# Tuning a minibinder against an amidase

The target is N-acetylmuramoyl-L-alanine amidase from Bacillota.

Target sequence: MYIDKLPIKYNYSSRNGVVPKFIVVHDTGNKSSTADAHNHYKYFNGGNRNASAHYFVDDKGVVETVEVSLSAWHCGDGKGKYGITNSNSIGVELCINEGSDFEKTKSNALELIRFLMSTYNIGKNNVARHYDASRKNCPRSMSKNNWNDWWVFRELI

Starting binder: DEVDYSAYLSPEVQDEIAAILRRELTDDELEDDDAIIALLRSRGYTLNEAYLAVMEVLHFGLLDR

Computed backbone of the complex, before any changes:
């Protein structure tokens, strides 16, 4: 699996010795045809956004924007209430841009998640939604019918 | 026609947009990029400003302050 490493100059911090224990899955919510993984890199590398993720995934592949050794800013809205924080997790964002093949995007994301689970010793039960971190309706693309598409996605891990 | 995703909304524009979006869109519409873009374009914002606002809303910047 090829990962395009494009480190951003902003929007990350130290984990302060905390080891990542969760993989948190989001979608970008942005259906603009140009809002692919590379353009999310451009956005988060353009200055202080008060947000980021480790990975953006689209139907063309995987972009890494923050090294896993560092904290990305993808679930701070939960304020640690449910035990998942920026410091203890890896943020993976699925693009939903118009004209892309979302089934291919999900396939690429599954391959990435399996790689991260093996590399960082993270179990399937710790592959979570942004919803699990903060109750935000995210990944919204999978939330219909009591998260049916999420549970299908997670079973394929 | 090209969106410069590396550009910035000024703090004044961010505050204006946030107020408009909070006042005039439902929670469901705030998760709908087409609704955000249509509203902002109707108020005279450029296409680039509208696309940046979508990024700001969806990634915890604009409405989470």
């Amino acid at each position: 699996m090829y990962i395009d490493k494009l480190p951003i100059k902003y929007n990350y911090s130290s984990r302060n010795g905390v080891v990542p224990k969760f993989i948190v899955v989001h979608d970008t919510g942005n259906k603009s045809s140009t809002a692919d993984a590379h353009n999310h890199y451009k956005y988060f590398n353009g200055g202080n956004r008060n947000a980021s993720a480790h990975y953006f995934v689209d139907d063309k592949g995987v972009v890494e924007t923050v090294e896993v050794s560092l904290s990305a800013w993808h679930c701070g809205d939960g304020k640690g209430k449910y035990g998942i924080t920026n410091s203890n997790s890896i943020g993976v964002e699925l693009c939903i841009n118009e004209g892309s093949d979302f089934e291919k995007t999900k396939s690429n994301a599954l391959e990435l998640i399996r790689f991260l689970m093996s590399t960082y010793n993270i179990g399937k039960n710790n592959v979570a939604r942004h919803y699990d971190a903060s109750r935000k309706n995210c990944p919204r693309s999978m939330s219909k019918n009591n998260w049916n598409d999420w549970w299908v996605f997670r079973e394929l891990i | 026609d090209e969106v410069d995703y590396s550009a910035y909304l000024s703090p004044e524009v961010q505050d204006e947009i946030a107020a408009i979006l909070r006042r005039e869109l439902t929670d469901d519409e705030l998760e709908d990029d087409d609704a955000i873009i249509a509203l902002l374009r109707s108020r005279g914002y450029t296409l680039n400003e509208a696309y940046l606002a979508v990024m700001e809303v969806l990634h915890f910047g604009l409405l989470d302050r």

Every structure and binding outcome here comes from a prediction, not a measurement.

## The binder's N-terminal loop

Problem: Does proline in place of Tyr8 reduce the binder's affinity for the target?

Solution: Yes, predicted affinity falls far below our baseline, the starting design. Tyr8 rests against the target's Gly47 and Arg49 and hydrogen-bonds to the Asn48 backbone. The mutant has no reliable bound structure, perhaps because proline restricts the loop's shape.

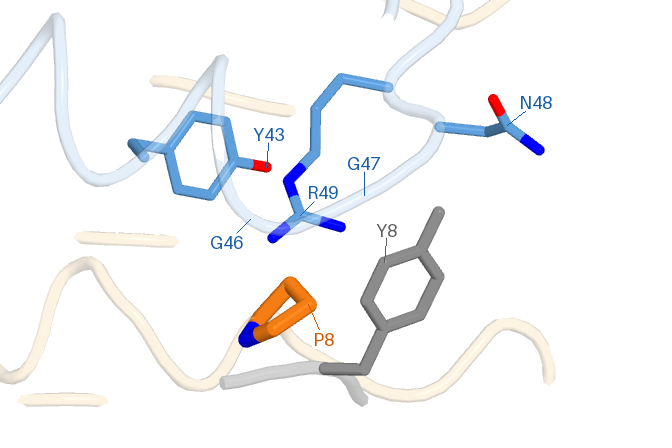
Proline (orange) in place of Tyr8 (gray), with target residues including Gly47, Asn48 and Arg49 in blue. Each close-up shows one of several predicted models, with close polar atoms joined by dashes; the discussion ignores those that don't recur across predictions.

Problem: If you try phenylalanine in place of the binder's Tyr8, what outcome would you anticipate?

Solution: A decline in predicted binding. Phenylalanine keeps the ring but lacks the hydroxyl that reaches the target's Asn48, and the mutant cannot be placed with confidence. The ring alone seems insufficient.

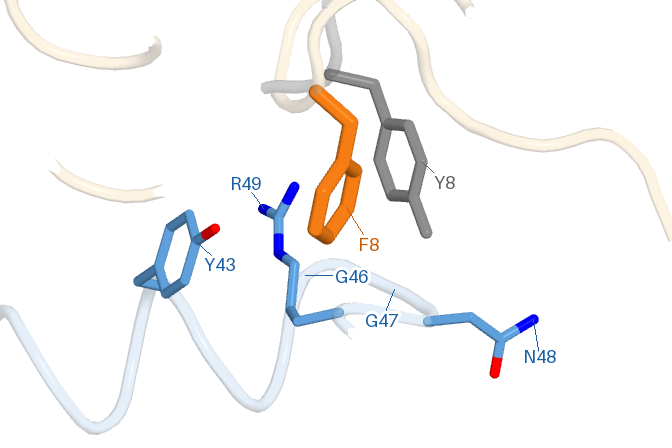
Phenylalanine in place of Tyr8, overlaid on the baseline pose beside target Asn48 and Arg49.

Problem: Does arginine in place of Tyr5 disrupt the binder's association with the target?

Solution: Yes, modelled association suffers badly. Tyr5 nestles against the target's Thr34, Asn39 and Tyr43, hydrogen-bonding to Thr34 and, through its backbone, to Arg49. No convincing complex emerges with arginine, probably a poor substitute for that aromatic surface.

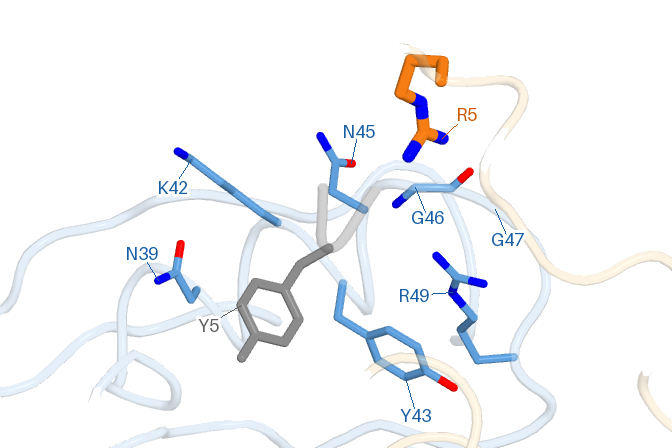
Arginine in place of Tyr5, overlaid on the baseline pose near target Asn39, Lys42 and Tyr43.

Problem: Is glutamate in place of the binder's Tyr5 likely to strengthen binding?

Solution: No, it is predicted to weaken it greatly, and the binder's placement is again uncertain. Both charges fare badly, suggesting that the ring's fit against target Thr34, Asn39 and Tyr43 is what matters.

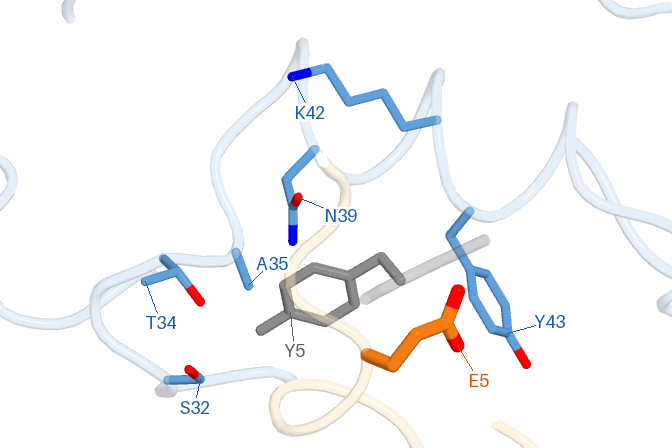
Glutamate in place of Tyr5, near target Thr34, Asn39 and Tyr43.

Problem: Does methionine in place of Tyr8 reduce the binder's affinity?

Solution: No, it raises predicted affinity and becomes the baseline. Methionine gives up the hydrogen bond to target Asn48 but touches Gly46 as well as Gly47 and Arg49. Its flexible chain may follow this glycine-rich loop better than a ring does. Elsewhere, binder Glu31 loses its packing against target Arg140.

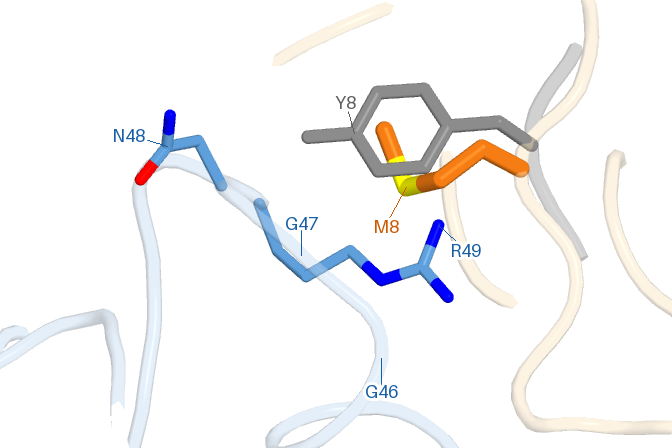
Methionine in place of Tyr8, beside target Gly46, Gly47 and Arg49.

## The binder's middle helices

Problem: What would you anticipate from serine in place of the binder's Asp33?

Solution: An improvement in predicted binding, so Ser33 joins the baseline. Aspartate lies against target Asn30 and Lys31 and hydrogen-bonds to the Lys31 and Ser32 backbones; serine keeps only the Lys31 bond. Binder Asp34 gains a salt bridge to Lys31, while Met8 leaves target Gly46. This trade does not clearly explain the gain.

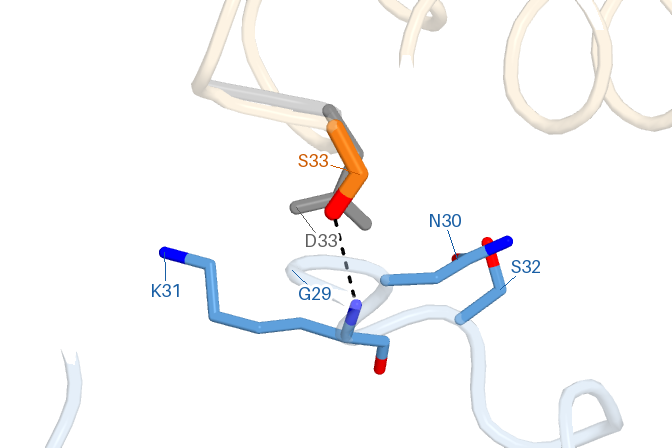
Serine in place of Asp33, beside target Asn30, Lys31 and Ser32.

Problem: Do threonine in place of Glu31 and phenylalanine in place of Glu56 together disrupt the binder's association?

Solution: Yes, predicted association is severely disrupted. In the baseline, Glu31 forms a salt bridge with target Arg140, and Glu56 grazes target Tyr43. The mutant has no dependable binding mode, and neither mutation can be blamed alone.

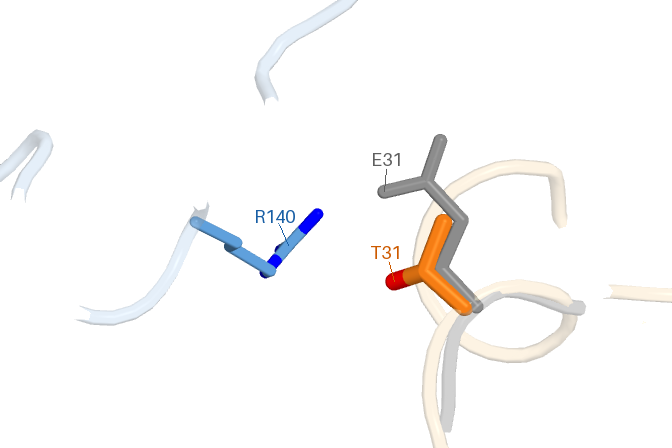
Threonine in place of Glu31, overlaid on the baseline pose beside target Arg140.

## Around the target's Tyr43 and Arg49

Problem: In the binder, are threonine in place of Ser6 and phenylalanine in place of Met55 likely to strengthen binding?

Solution: No, the pair is predicted to weaken it sharply. Ser6 only skims the target, whereas Thr6 meets its Lys42 and makes a backbone hydrogen bond to its Arg49. Phe55 adds target Ala35 to methionine's partners, His40 and Tyr43. Binder Tyr51 gains target Ser32, while Met8 loses target Gly47. These contacts neither explain the drop nor single out a mutation.

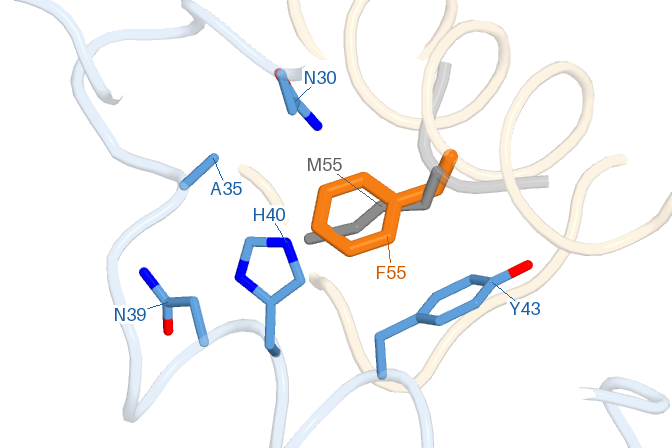
Phenylalanine in place of Met55, near target Ala35, His40 and Tyr43.

Problem: Does asparagine in place of Met8 reduce the binder's affinity?

Solution: No, computed affinity stays about the same, and Met8 remains. Asparagine exchanges packing against target Gly47 and Arg49 for hydrogen bonds to Arg49 and the Gly46 backbone, while binder Tyr5 loses its backbone bond to Arg49. Polar contacts can apparently stand in for packing here.

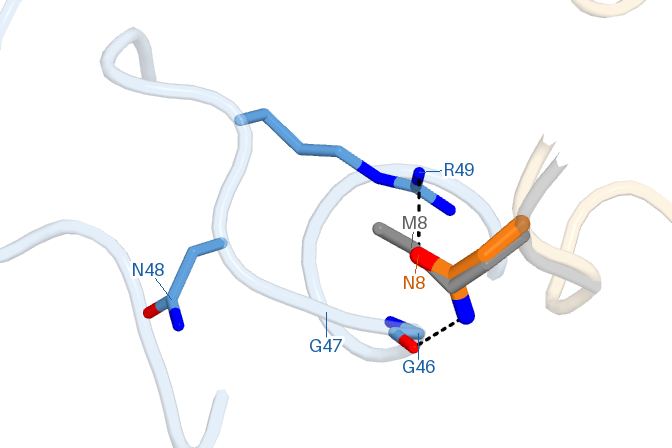
Asparagine in place of Met8, beside target Gly46, Gly47 and Arg49.

Problem: If you try lysine in place of the binder's Met55, what would you expect?

Solution: A steep decline in predicted binding. Methionine sits against the rings of target His40 and Tyr43, where burying a charge is probably costly. The lysine mutant yields no trustworthy complex.

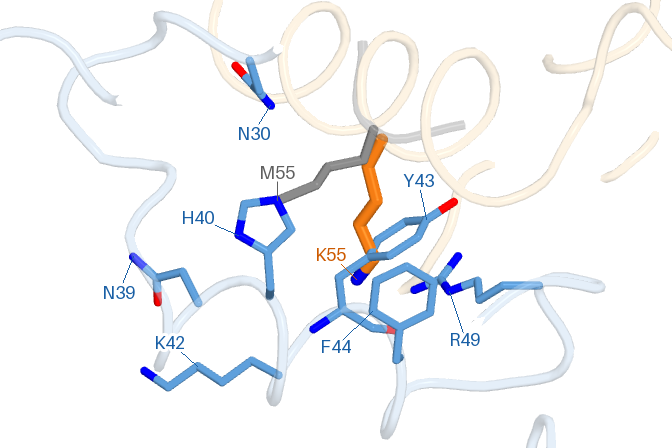
Lysine in place of Met55, overlaid on the baseline pose near target His40 and Tyr43.

Problem: Does glycine in place of Phe60 disrupt the binder's association?

Solution: No, modelled association is strongly promoted, and Gly60 enters the baseline. Phenylalanine only brushes target Arg49 and Asn50, and glycine is similarly light on Tyr43 and Arg49. However, binder Glu56 now presses against Tyr43 and hydrogen-bonds to it. Removing the bulky ring may let the helix seat better.

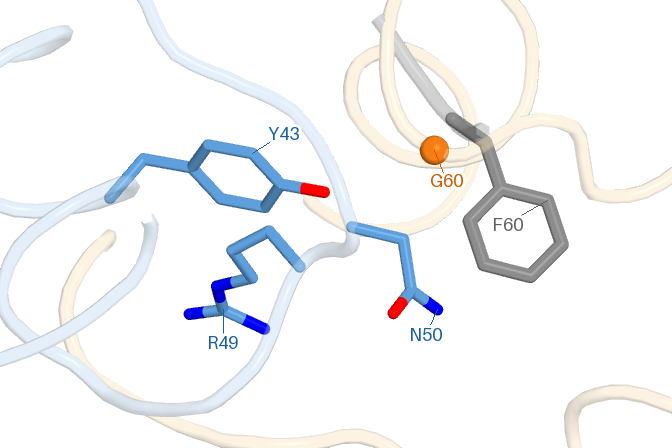
Glycine in place of Phe60, near target Tyr43, Arg49 and Asn50.

## The binder's fourth helix and its surroundings

Problem: Is isoleucine in place of the binder's Leu58 likely to strengthen binding?

Solution: No, it is expected to weaken it. Both side chains touch target Gly29 and Asn30, so the local contacts offer no explanation, though binder Glu31 loses packing against target Arg140. Isoleucine's branch near the backbone may suit the helix less well.

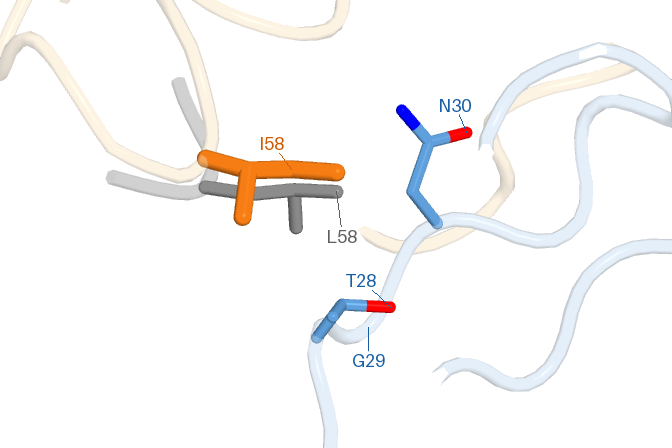
Isoleucine in place of Leu58, beside target Gly29 and Asn30.

Problem: Does arginine in place of His59 reduce the binder's affinity?

Solution: Yes, predicted affinity drops greatly. Histidine fits against target Thr28, His40 and Phe44. Arginine instead reaches Tyr43 and hydrogen-bonds to the Arg49 backbone. The binder shifts and its Glu56 loses a salt bridge to Arg49, suggesting that the longer side chain cannot use histidine's niche.

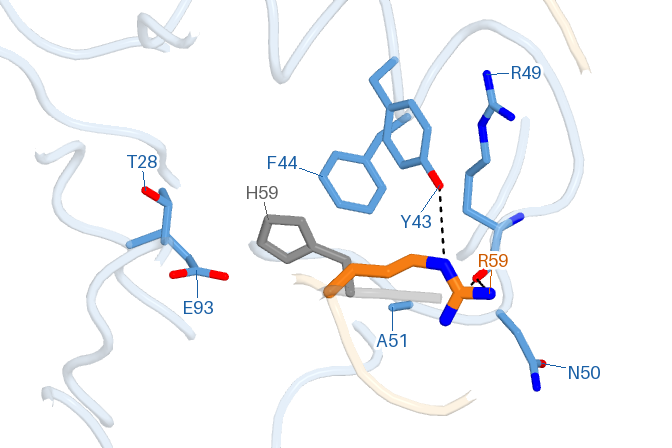
Arginine in place of His59, near target Thr28, Tyr43, Phe44 and Arg49.

Problem: If you try isoleucine in place of Val3 and serine in place of Gly60 in the binder, what would you anticipate?

Solution: An improvement in computed binding, and both join the baseline. Val3 has no consistent contact, and Ile3 just grazes target Thr34. Ser60 turns glycine's faint contacts into hydrogen bonds with target Tyr43 and the Arg49 backbone. Those bonds plausibly help, but neither mutation is tested alone.

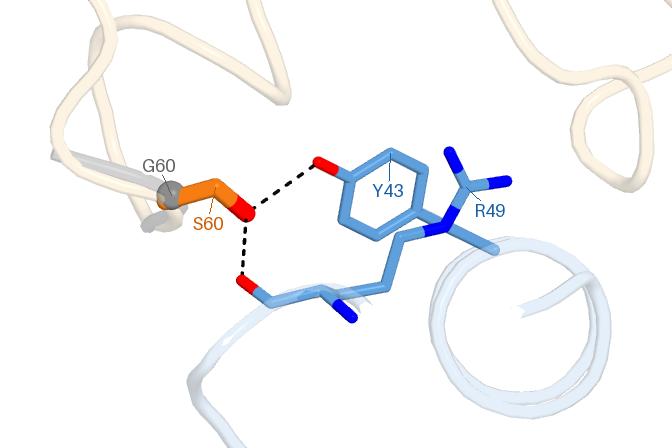
Serine in place of Gly60, beside target Tyr43 and Arg49.

Problem: Does valine in place of Glu56 disrupt the binder's association?

Solution: Yes, predicted association is badly disrupted. Glutamate hydrogen-bonds to target Tyr43 and forms a salt bridge with Arg49. Short, nonpolar valine can do neither, which may be why no well-defined complex emerges.

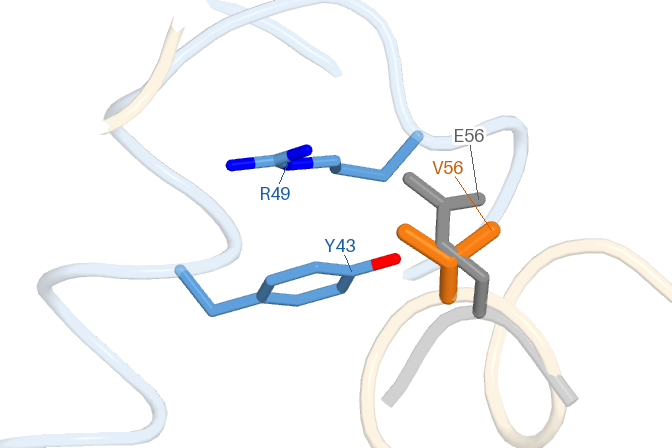
Valine in place of Glu56, overlaid on the baseline pose beside target Tyr43 and Arg49.

## The target's Lys31 loop and nearby helix

Problem: Is serine in place of the binder's Asp34 likely to strengthen binding?

Solution: No, it is predicted to be roughly neutral, so Asp34 stays. The salt bridge to target Lys31 disappears, as does one from binder Asp32, and serine finds no lasting partner. These charge pairs seem to contribute little, perhaps because water competes for them.

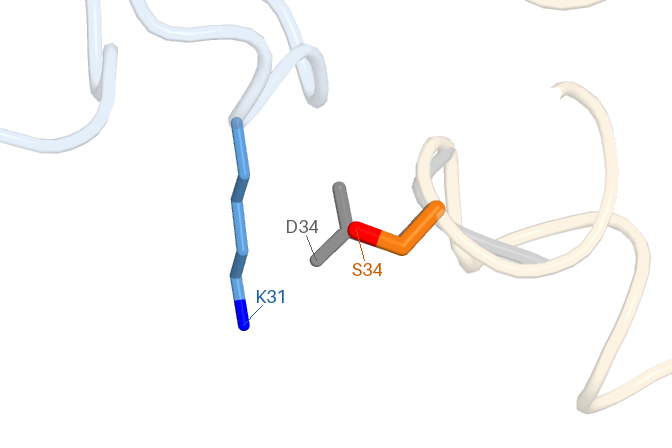
Serine in place of Asp34, near target Lys31.

Problem: Does glycine in place of Met55 reduce the binder's affinity?

Solution: Yes, it reduces predicted affinity. Methionine's packing against target His40 and Tyr43 vanishes, and binder His59 also loses His40. The backbones of binder Gly55 and Glu56 hydrogen-bond to Tyr43, and Ser60 leans on target Arg49, but these gains apparently cannot replace the missing side chain.

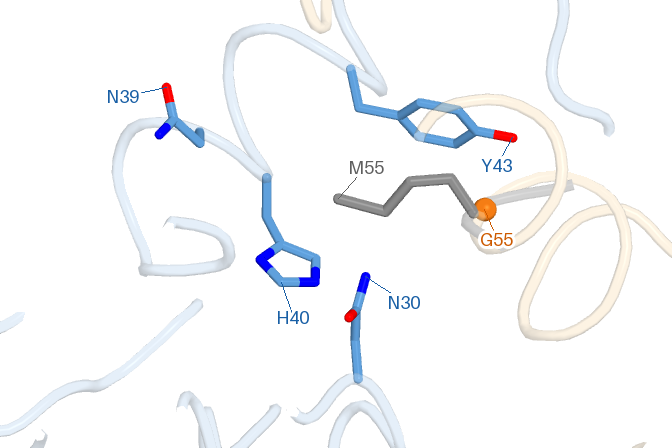
Glycine in place of Met55, near target His40 and Tyr43.

## The whole interface

The best design carries isoleucine in place of Val3, methionine in place of Tyr8, serine in place of Asp33 and serine in place of Phe60. Its interface is confidently modelled, and its predicted binding is far better than the starting design's.

Final binder: DEIDYSAMLSPEVQDEIAAILRRELTDDELEDSDAIIALLRSRGYTLNEAYLAVMEVLHSGLLDR

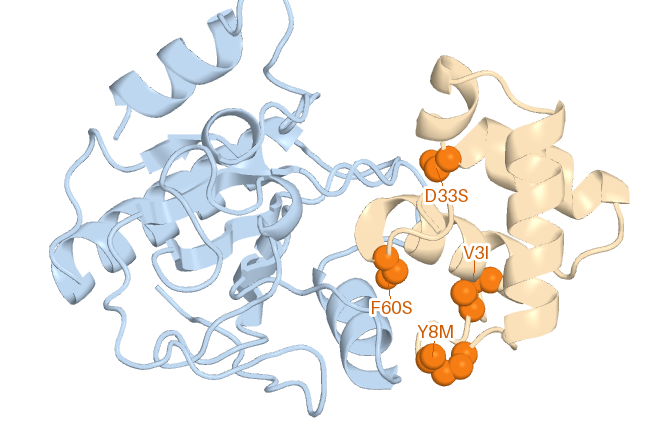
The final complex, with the target pale blue, the binder pale orange and side chains that differ from the start as orange spheres.

The predictions favor a binder that surrounds the target's His40, Tyr43 and Arg49. Its loop does best with aromatic Tyr5 and with methionine or asparagine at position 8. Its fourth helix does best with nonpolar Met55 against the target's rings, acidic Glu56 linking Tyr43 and Arg49, Leu58 against target Gly29 and Asn30, and compact His59 beside target Phe44. Small side chains suit binder positions 33 and 60, while Asp34's salt bridge appears optional.

They disfavor a charge at binder position 5, proline or phenylalanine at 8, lysine or glycine at 55, valine at 56, isoleucine at 58, arginine at 59 and a bulky ring at 60.